Student: The target is a KTSC domain-containing protein from Bacteroidota, with this sequence: MPSSVVSSYSYDGDTETLRITYVSGMVYDYKKVPLEVYQAMKATTSKGTFLNKYIKGNFEFERVEGSVRHALRPPGGPVRSG

The starting nanobody is: QVQLQESGGGLVQPGGSLRLSCAASGFTSDILMMSWVRQAPGEGREWVSSIMWSNGNTYYADSVKGRFTIARDNVKNTLYLLMDSLKSDDTAVYYCARLYSKSGTISWGQGTQVTVSS

Predicted starting complex, target first:
Amino acid sequence: MPSSVVSSYSYDGDTETLRITYVSGMVYDYKKVPLEVYQAMKATTSKGTFLNKYIKGNFEFERVEGSVRHALRPPGGPVRSG
Amino acid sequence: QVQLQESGGGLVQPGGSLRLSCAASGFTSDILMMSWVRQAPGEGREWVSSIMWSNGNTYYADSVKGRFTIARDNVKNTLYLLMDSLKSDDTAVYYCARLYSKSGTISWGQGTQVTVSS
């Protein structure tokens, strides 16, 4: 059951923050992600695979407050609440 | 001391080809990826292509897909950009960049000029 399936993403070049929304509804901000990393991620057809291989574990992240969806175990980060 | 040195730029006619090289020295551990980025006169930098260091997977901007090929030679520690079917819009200074996995630190080369003109 892929807990890392990406629903949407956005990037803020001014803060170098990559925001990932998973199909579970969980939202994570990855910090200090260089533009070149984001550009490479946009170019791939498998965003979840790219994220798992190259972004998780390489960049600080935080869960966005109020984004937790009940009933699914989020990939990495805080335990679910609900 | 320069750790990334680009070469191979020059003047070429539309439809022509060039091969850019980026000689890399310095720390080679923990490289996440290497990239080519270009900057046309009066414009911001534009990402062109990247290669992931661990597995060789490559990625291209839509504007160059099918015309440019990024490659590496681990024996020579050299990154290449093979450019075919060049257009006037490809005129720019092309920079090599190296990104390390833990720090997110980017090292840049000094650039090589590519001019596509008839």
């Amino acid at each position: 059951m892929p807990s890392s399936v990406v629903s949407s993403y956005s990037y803020d070049g001014d803060t170098e923050t990559l925001r990932i929304t998973y199909v579970s509804g969980m939202v994570y901000d990855y910090k200090k992600v260089p533009l070149e990393v984001y550009q490479a991620m946009k170019a791939t057809t498998s965003k979840g695979t790219f994220l798992n291989k190259y972004i998780k574990g390489n960049f600080e992240f935080e869960r966005v407050e109020g984004s937790v969806r009940h009933a699914l175990r989020p990939p990495g980060g805080p335990v679910r609440s609900g | 001391q320069v750790q990334l040195q680009e070469s191979g730029g020059g003047l070429v006619q539309p439809g022509g080809s060039l091969r850019l090289s980026c000689a890399a020295s310095g720390f080679t551990s923990d490289i996440l990826m290497m990239s080519w980025v270009r900057q046309a006169p009066g414009e911001g930098r534009e990402w062109v292509s990247s290669i992931m260091w661990s597995n060789g997977n490559t990625y291209y901007a839509d504007s160059v897909k099918g015309r440019f090929t990024i490659a590496r030679d681990n024996v020579k520690n050299t990154l290449y950009l093979l450019m075919d079917s060049l257009k006037s819009d490809d005129t720019a200074v092309y920079y090599c960049a190296r990104l390390y996995s833990k720090s997110g630190t980017i090292s840049w080369g000094q650039g090589t000029q590519v001019t596509v003109s008839s």

Tutor: Every structure and binding outcome we discuss is a computed prediction, not a measurement.

Student: Numbering sequentially along each chain, what does the nanobody mutation L99K do?

Tutor: This candidate is expected to be a weaker binder than the start. Leu99 in CDR3 rests against target Pro34, and with lysine the complex cannot be placed reliably. A positive charge may be unwelcome beside that nonpolar ring.

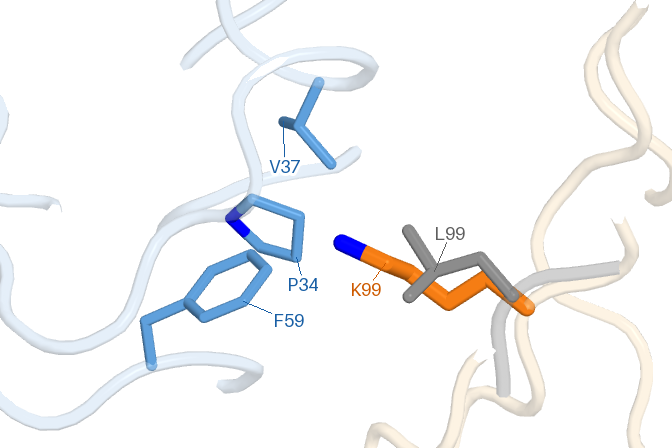
L99K laid onto the earlier pose, with the old side chain gray, the new one orange, and target Pro34, Val37 and Phe59 blue. Throughout, dashed lines are the polar contacts of just the one model drawn; only those that persist from model to model count as bonds in the text.

Student: What about N55Y in CDR2?

Tutor: It is expected to bind about as well, so the start remains the current lead. Asn55 hydrogen-bonds to target Tyr54, whereas tyrosine lies against target Lys53 and Tyr54. The added packing may roughly repay the lost bond.

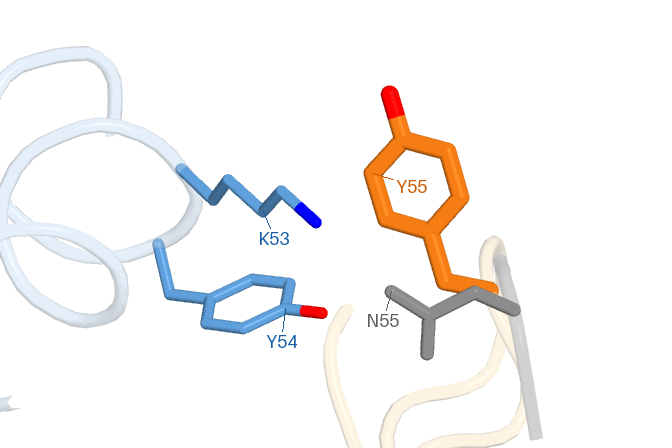
N55Y beside target Lys53 and Tyr54.

Student: How does G104D fare?

Tutor: A weaker binder is expected. Gly104 in CDR3 only grazes target Pro34 and Phe59. Aspartate might be costly to accommodate near those nonpolar side chains, but its pose is too uncertain to say.

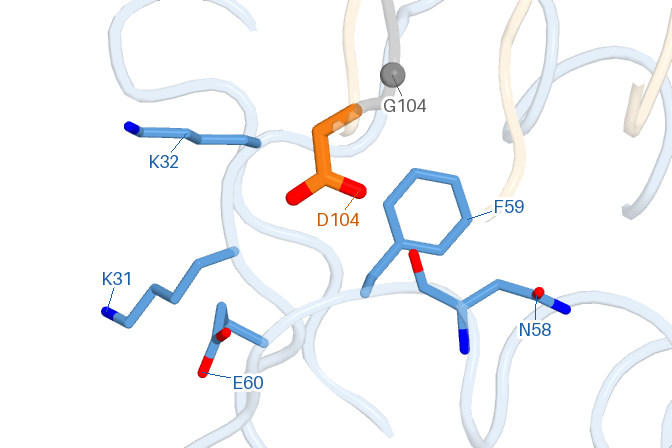
G104D with target Lys31, Lys32, Asn58, Phe59 and Glu60.

Student: And G104M at the same position?

Tutor: Expected binding is essentially unchanged, and glycine stays. This pose is also unreliable, so contacts cannot explain the result. Still, tolerance of methionine suggests that aspartate's problem is its charge or polarity more than its size.

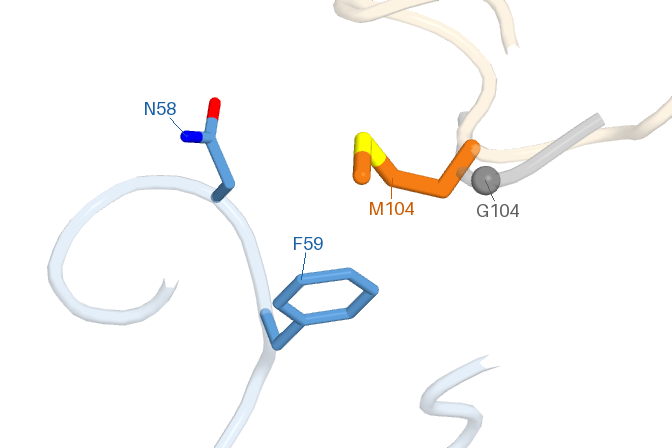
G104M near target Asn58 and Phe59.

Student: What happens with I106W?

Tutor: That candidate is expected to be a weaker binder. Ile106 in CDR3 sits against target Pro34, and the tryptophan version has no dependable placement. The broad indole ring may not fit where isoleucine does.

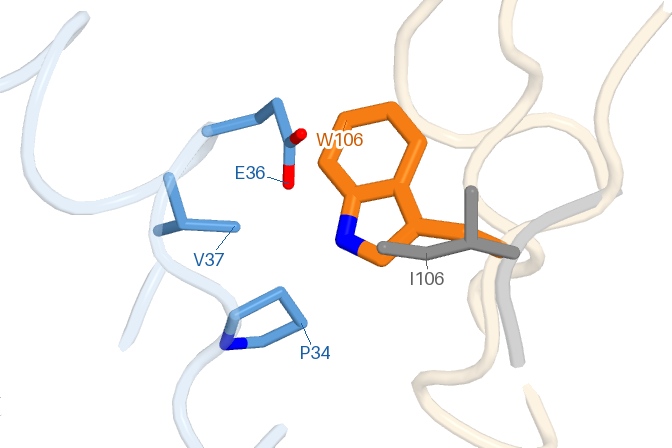
I106W laid onto the earlier pose, with target Pro34, Glu36 and Val37.

Student: Back in CDR2, what does N57L give?

Tutor: It is expected to give a weaker binder. Asn57 makes only glancing contact with target Tyr54, and leucine leaves the pose uncertain. Perhaps the site prefers a polar amide, though so faint a contact explains little.

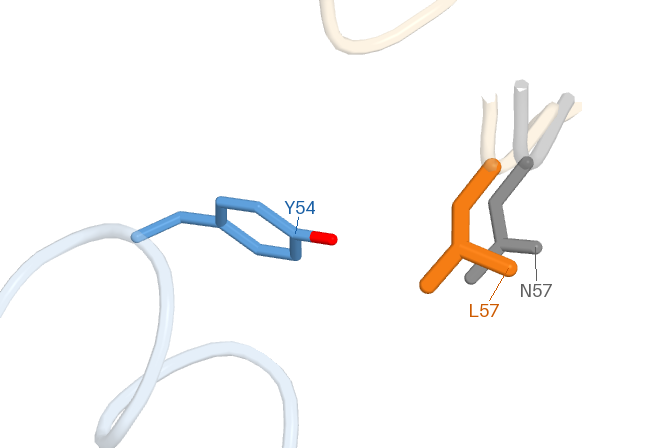
N57L beside target Tyr54.

Student: How about S101H?

Tutor: Histidine is expected to make the nanobody a weaker binder. Ser101 in CDR3 just brushes target Asn58. The ring could be an awkward fit, but without a trustworthy pose the cause stays open.

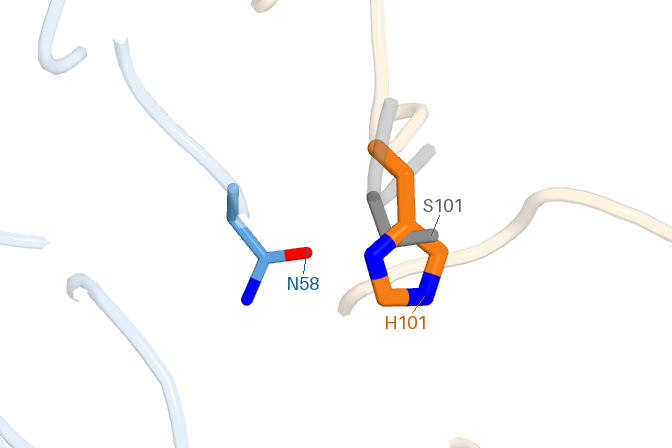
S101H beside target Asn58.

Student: What does L32I do in CDR1?

Tutor: The expectation is a weaker binder. Leu32 lightly touches target Val37, Tyr54 and Asn58, while the isoleucine candidate has no clear docking position. The two residues are equal in size, so branching nearer the backbone may disturb the fit or the loop.

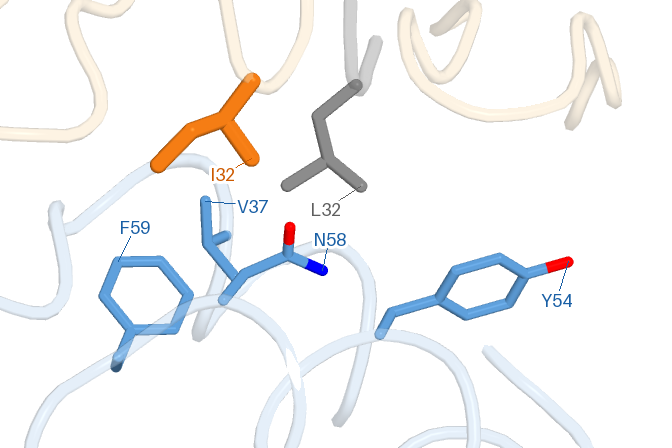
L32I among target Val37, Tyr54, Asn58 and Phe59.

Student: And M52L?

Tutor: It too is expected to be a weaker binder. Met52 in CDR2 leans on Phe50 and Tyr54 in a target helix, and leucine yields no reliable arrangement. Methionine's flexible, sulfur-containing chain often suits aromatic rings, and a shorter, branched one may follow them less well.

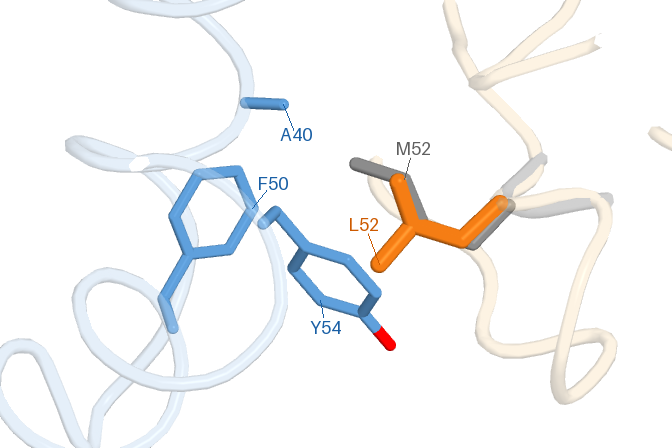
M52L laid onto the earlier pose, with target Ala40, Phe50 and Tyr54.

Student: What comes of Y59N?

Tutor: This mutation is expected to produce a weaker binder. Tyr59 in CDR2 spans target Ala40, Thr44 and Phe50. The new pose is uncertain, but a small amide probably cannot cover the surface that the ring does.

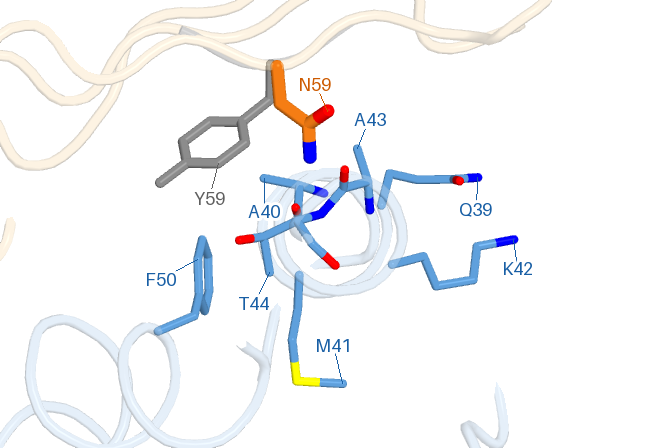
Y59N laid onto the earlier pose, with target residues including Ala40, Thr44 and Phe50.

Student: How does S101K compare?

Tutor: It is expected to be a stronger binder and becomes the current lead. Like serine, Lys101 only skims target Asn58, so the contacts do not explain the gain. Positive charge or a flexible chain might help in a way that histidine does not.

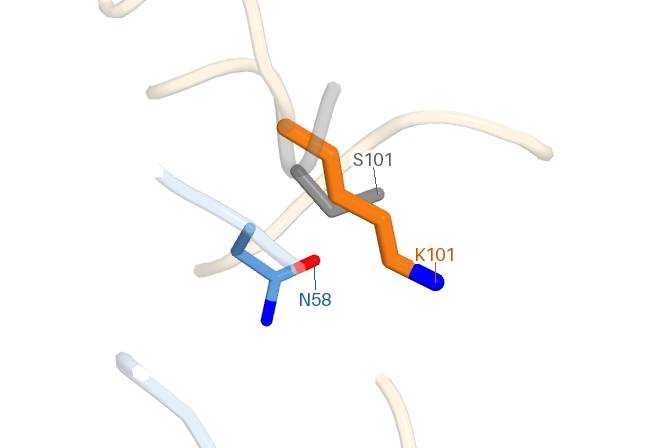
S101K beside target Asn58.

Student: With Lys101 carried forward, what does L32E do?

Tutor: A far weaker binder is expected. In the current lead, Leu32 nestles against target Tyr54 and Phe59, and with glutamate no credible pose emerges. Burying a carboxylate against those rings is probably costly. Together with L32I, this suggests that both nonpolar character and shape matter here.

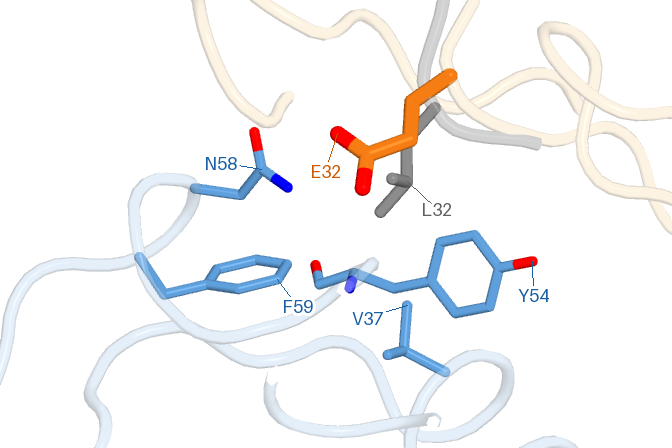
L32E laid onto the earlier pose, with target Val37, Tyr54, Asn58 and Phe59.

Student: What about N55D?

Tutor: This candidate is expected to be a far stronger binder, and it takes over as the current lead. Asn55 both hydrogen-bonds to target Tyr54 and lies against it. Asp55 keeps those interactions and adds a salt bridge to target Lys53. The shape hardly changes, so the charge pairing, which tyrosine cannot offer, is the likely reason.

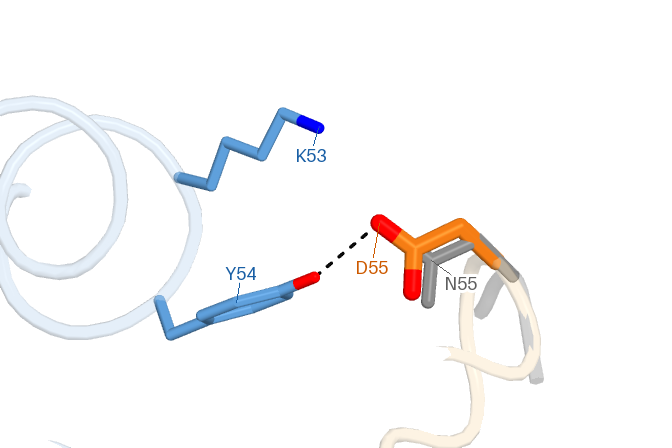
N55D beside target Lys53 and Tyr54.

Student: On top of N55D/S101K, how does M33L fare?

Tutor: It is expected to be a much weaker binder. Met33 in CDR1 touches target Glu36 and Val37, but leucine reaches only Val37. Elsewhere, binder Leu32 loses contact with target Tyr54, and binder Lys102 loses its main-chain hydrogen bond with target Asn58. Methionine's reach may help seat both CDR1 and CDR3.

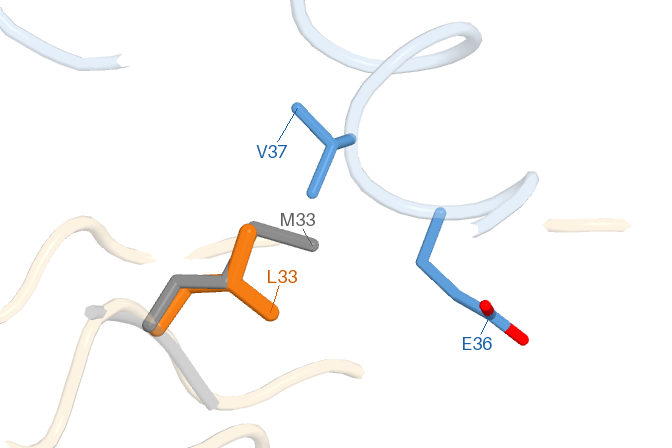
M33L beside target Glu36 and Val37.

Student: What is the effect of L99Q?

Tutor: A stronger binder is expected, so Gln99 joins the current lead. It keeps leucine's contact with target Pro34, reaches target Val37 and hydrogen-bonds to target Glu36. Binder Leu32 also gains contact with target Val37, while framework Trp108 parts from target Glu36. Glutamine seems to suit this mixed surface, offering methylene groups for packing and a neutral amide for bonding.

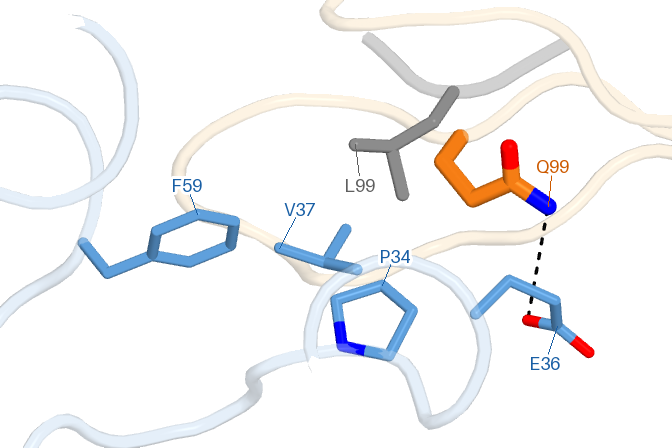
L99Q among target Pro34, Glu36, Val37 and Phe59.

Student: And Q99K from there?

Tutor: Lysine is expected to make a weaker binder, so glutamine stays. Lys99 touches target Pro34 and Phe59 but gives up target Val37 and the hydrogen bond to target Glu36, with no salt bridge in its place. Binder Ile106 and Trp108 gain contact with that glutamate, while binder Leu32 loses target Val37 and binder Lys101 loses target Asn58. A nearby acid apparently is not enough to make lysine fit.

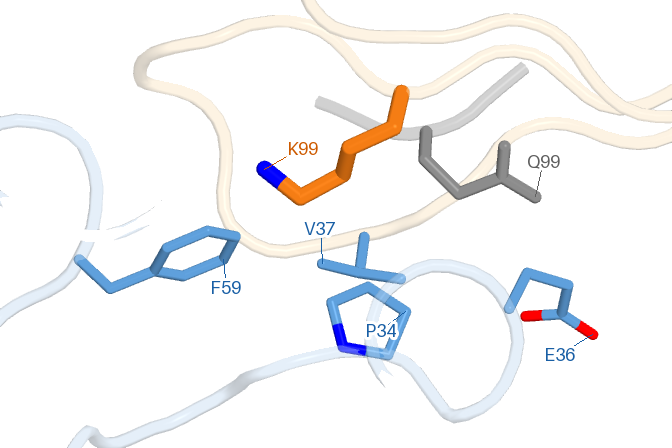
Q99K among target Pro34, Glu36, Val37 and Phe59.

Student: What does K101R do?

Tutor: It is expected to be a comparable binder, and lysine is retained. In the current lead Lys101 rests against target Asn58, and arginine does the same. Either long, positively charged side chain seems to serve.

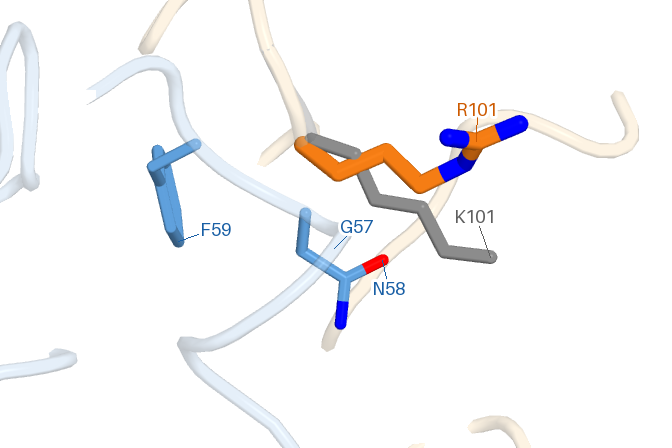
K101R near target Gly57, Asn58 and Phe59.

Student: How about D55M?

Tutor: That candidate is expected to be a far weaker binder. Methionine merely brushes target Lys53 and Tyr54, losing aspartate's salt bridge, hydrogen bond and close packing. Binder Met52 gains contact with target Phe50, as does binder Tyr59 with target Ala43. However, binder Leu32 and Gln99 both lose target Val37, and Leu32 also loses target Phe59. Aspartate probably acts as an anchor whose loss shifts the wider interface.

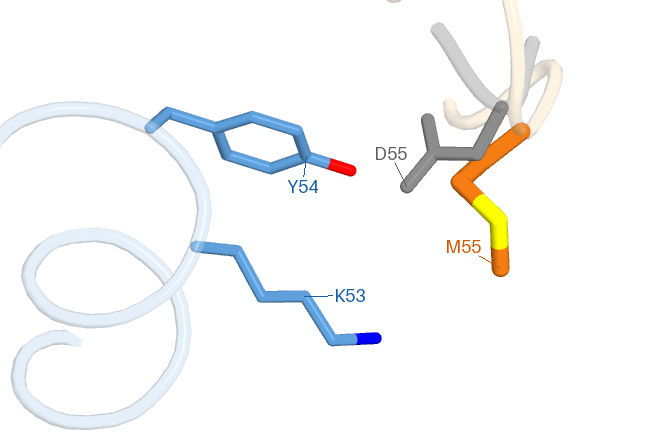
D55M beside target Lys53 and Tyr54.

Student: Which candidate is best overall?

Tutor: The one carrying N55D/L99Q/S101K. It is expected to be a far stronger binder than the start, and its interface is predicted with confidence. Its sequence is: QVQLQESGGGLVQPGGSLRLSCAASGFTSDILMMSWVRQAPGEGREWVSSIMWSDGNTYYADSVKGRFTIARDNVKNTLYLLMDSLKSDDTAVYYCARQYKKSGTISWGQGTQVTVSS

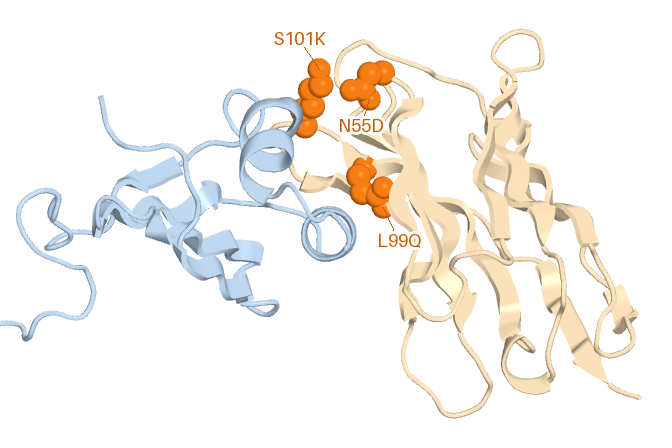
The final complex, with the target pale blue, the binder pale orange and the side chains of N55D/L99Q/S101K as orange spheres.

Student: So what does this target want from a binder?

Tutor: The predictions favor a few well-placed polar groups amid closely fitted packing. The clearest preference is binder Asp55, paired with target Lys53 and Tyr54. Binder Gln99 supplies a neutral hydrogen-bond donor for target Glu36, and position 101 favors lysine or arginine beside target Asn58. In the final model, binder Asn57 also hydrogen-bonds to target Tyr54, and the backbone of binder Lys102 bonds to that of target Asn58.

For packing, they favor keeping binder Leu32 against target Val37 and Phe59, Met33 against target Glu36 and Val37, Met52 against target Tyr54, and Ile106 against target Pro34. Two binder aromatics cover broader patches: Tyr59 lies over target Ala40, Thr44 and Phe50, and framework Trp47 runs along the target helix from Glu36 to Ala43.

On the binder, the predictions disfavor acidic residues at 32 or 104, lysine at 99, methionine at 55, leucine at 57, asparagine at 59, histidine at 101 and tryptophan at 106. They also disfavor the seemingly conservative L32I, M33L and M52L, which suggests that this surface needs the right length and branching as well as hydrophobicity.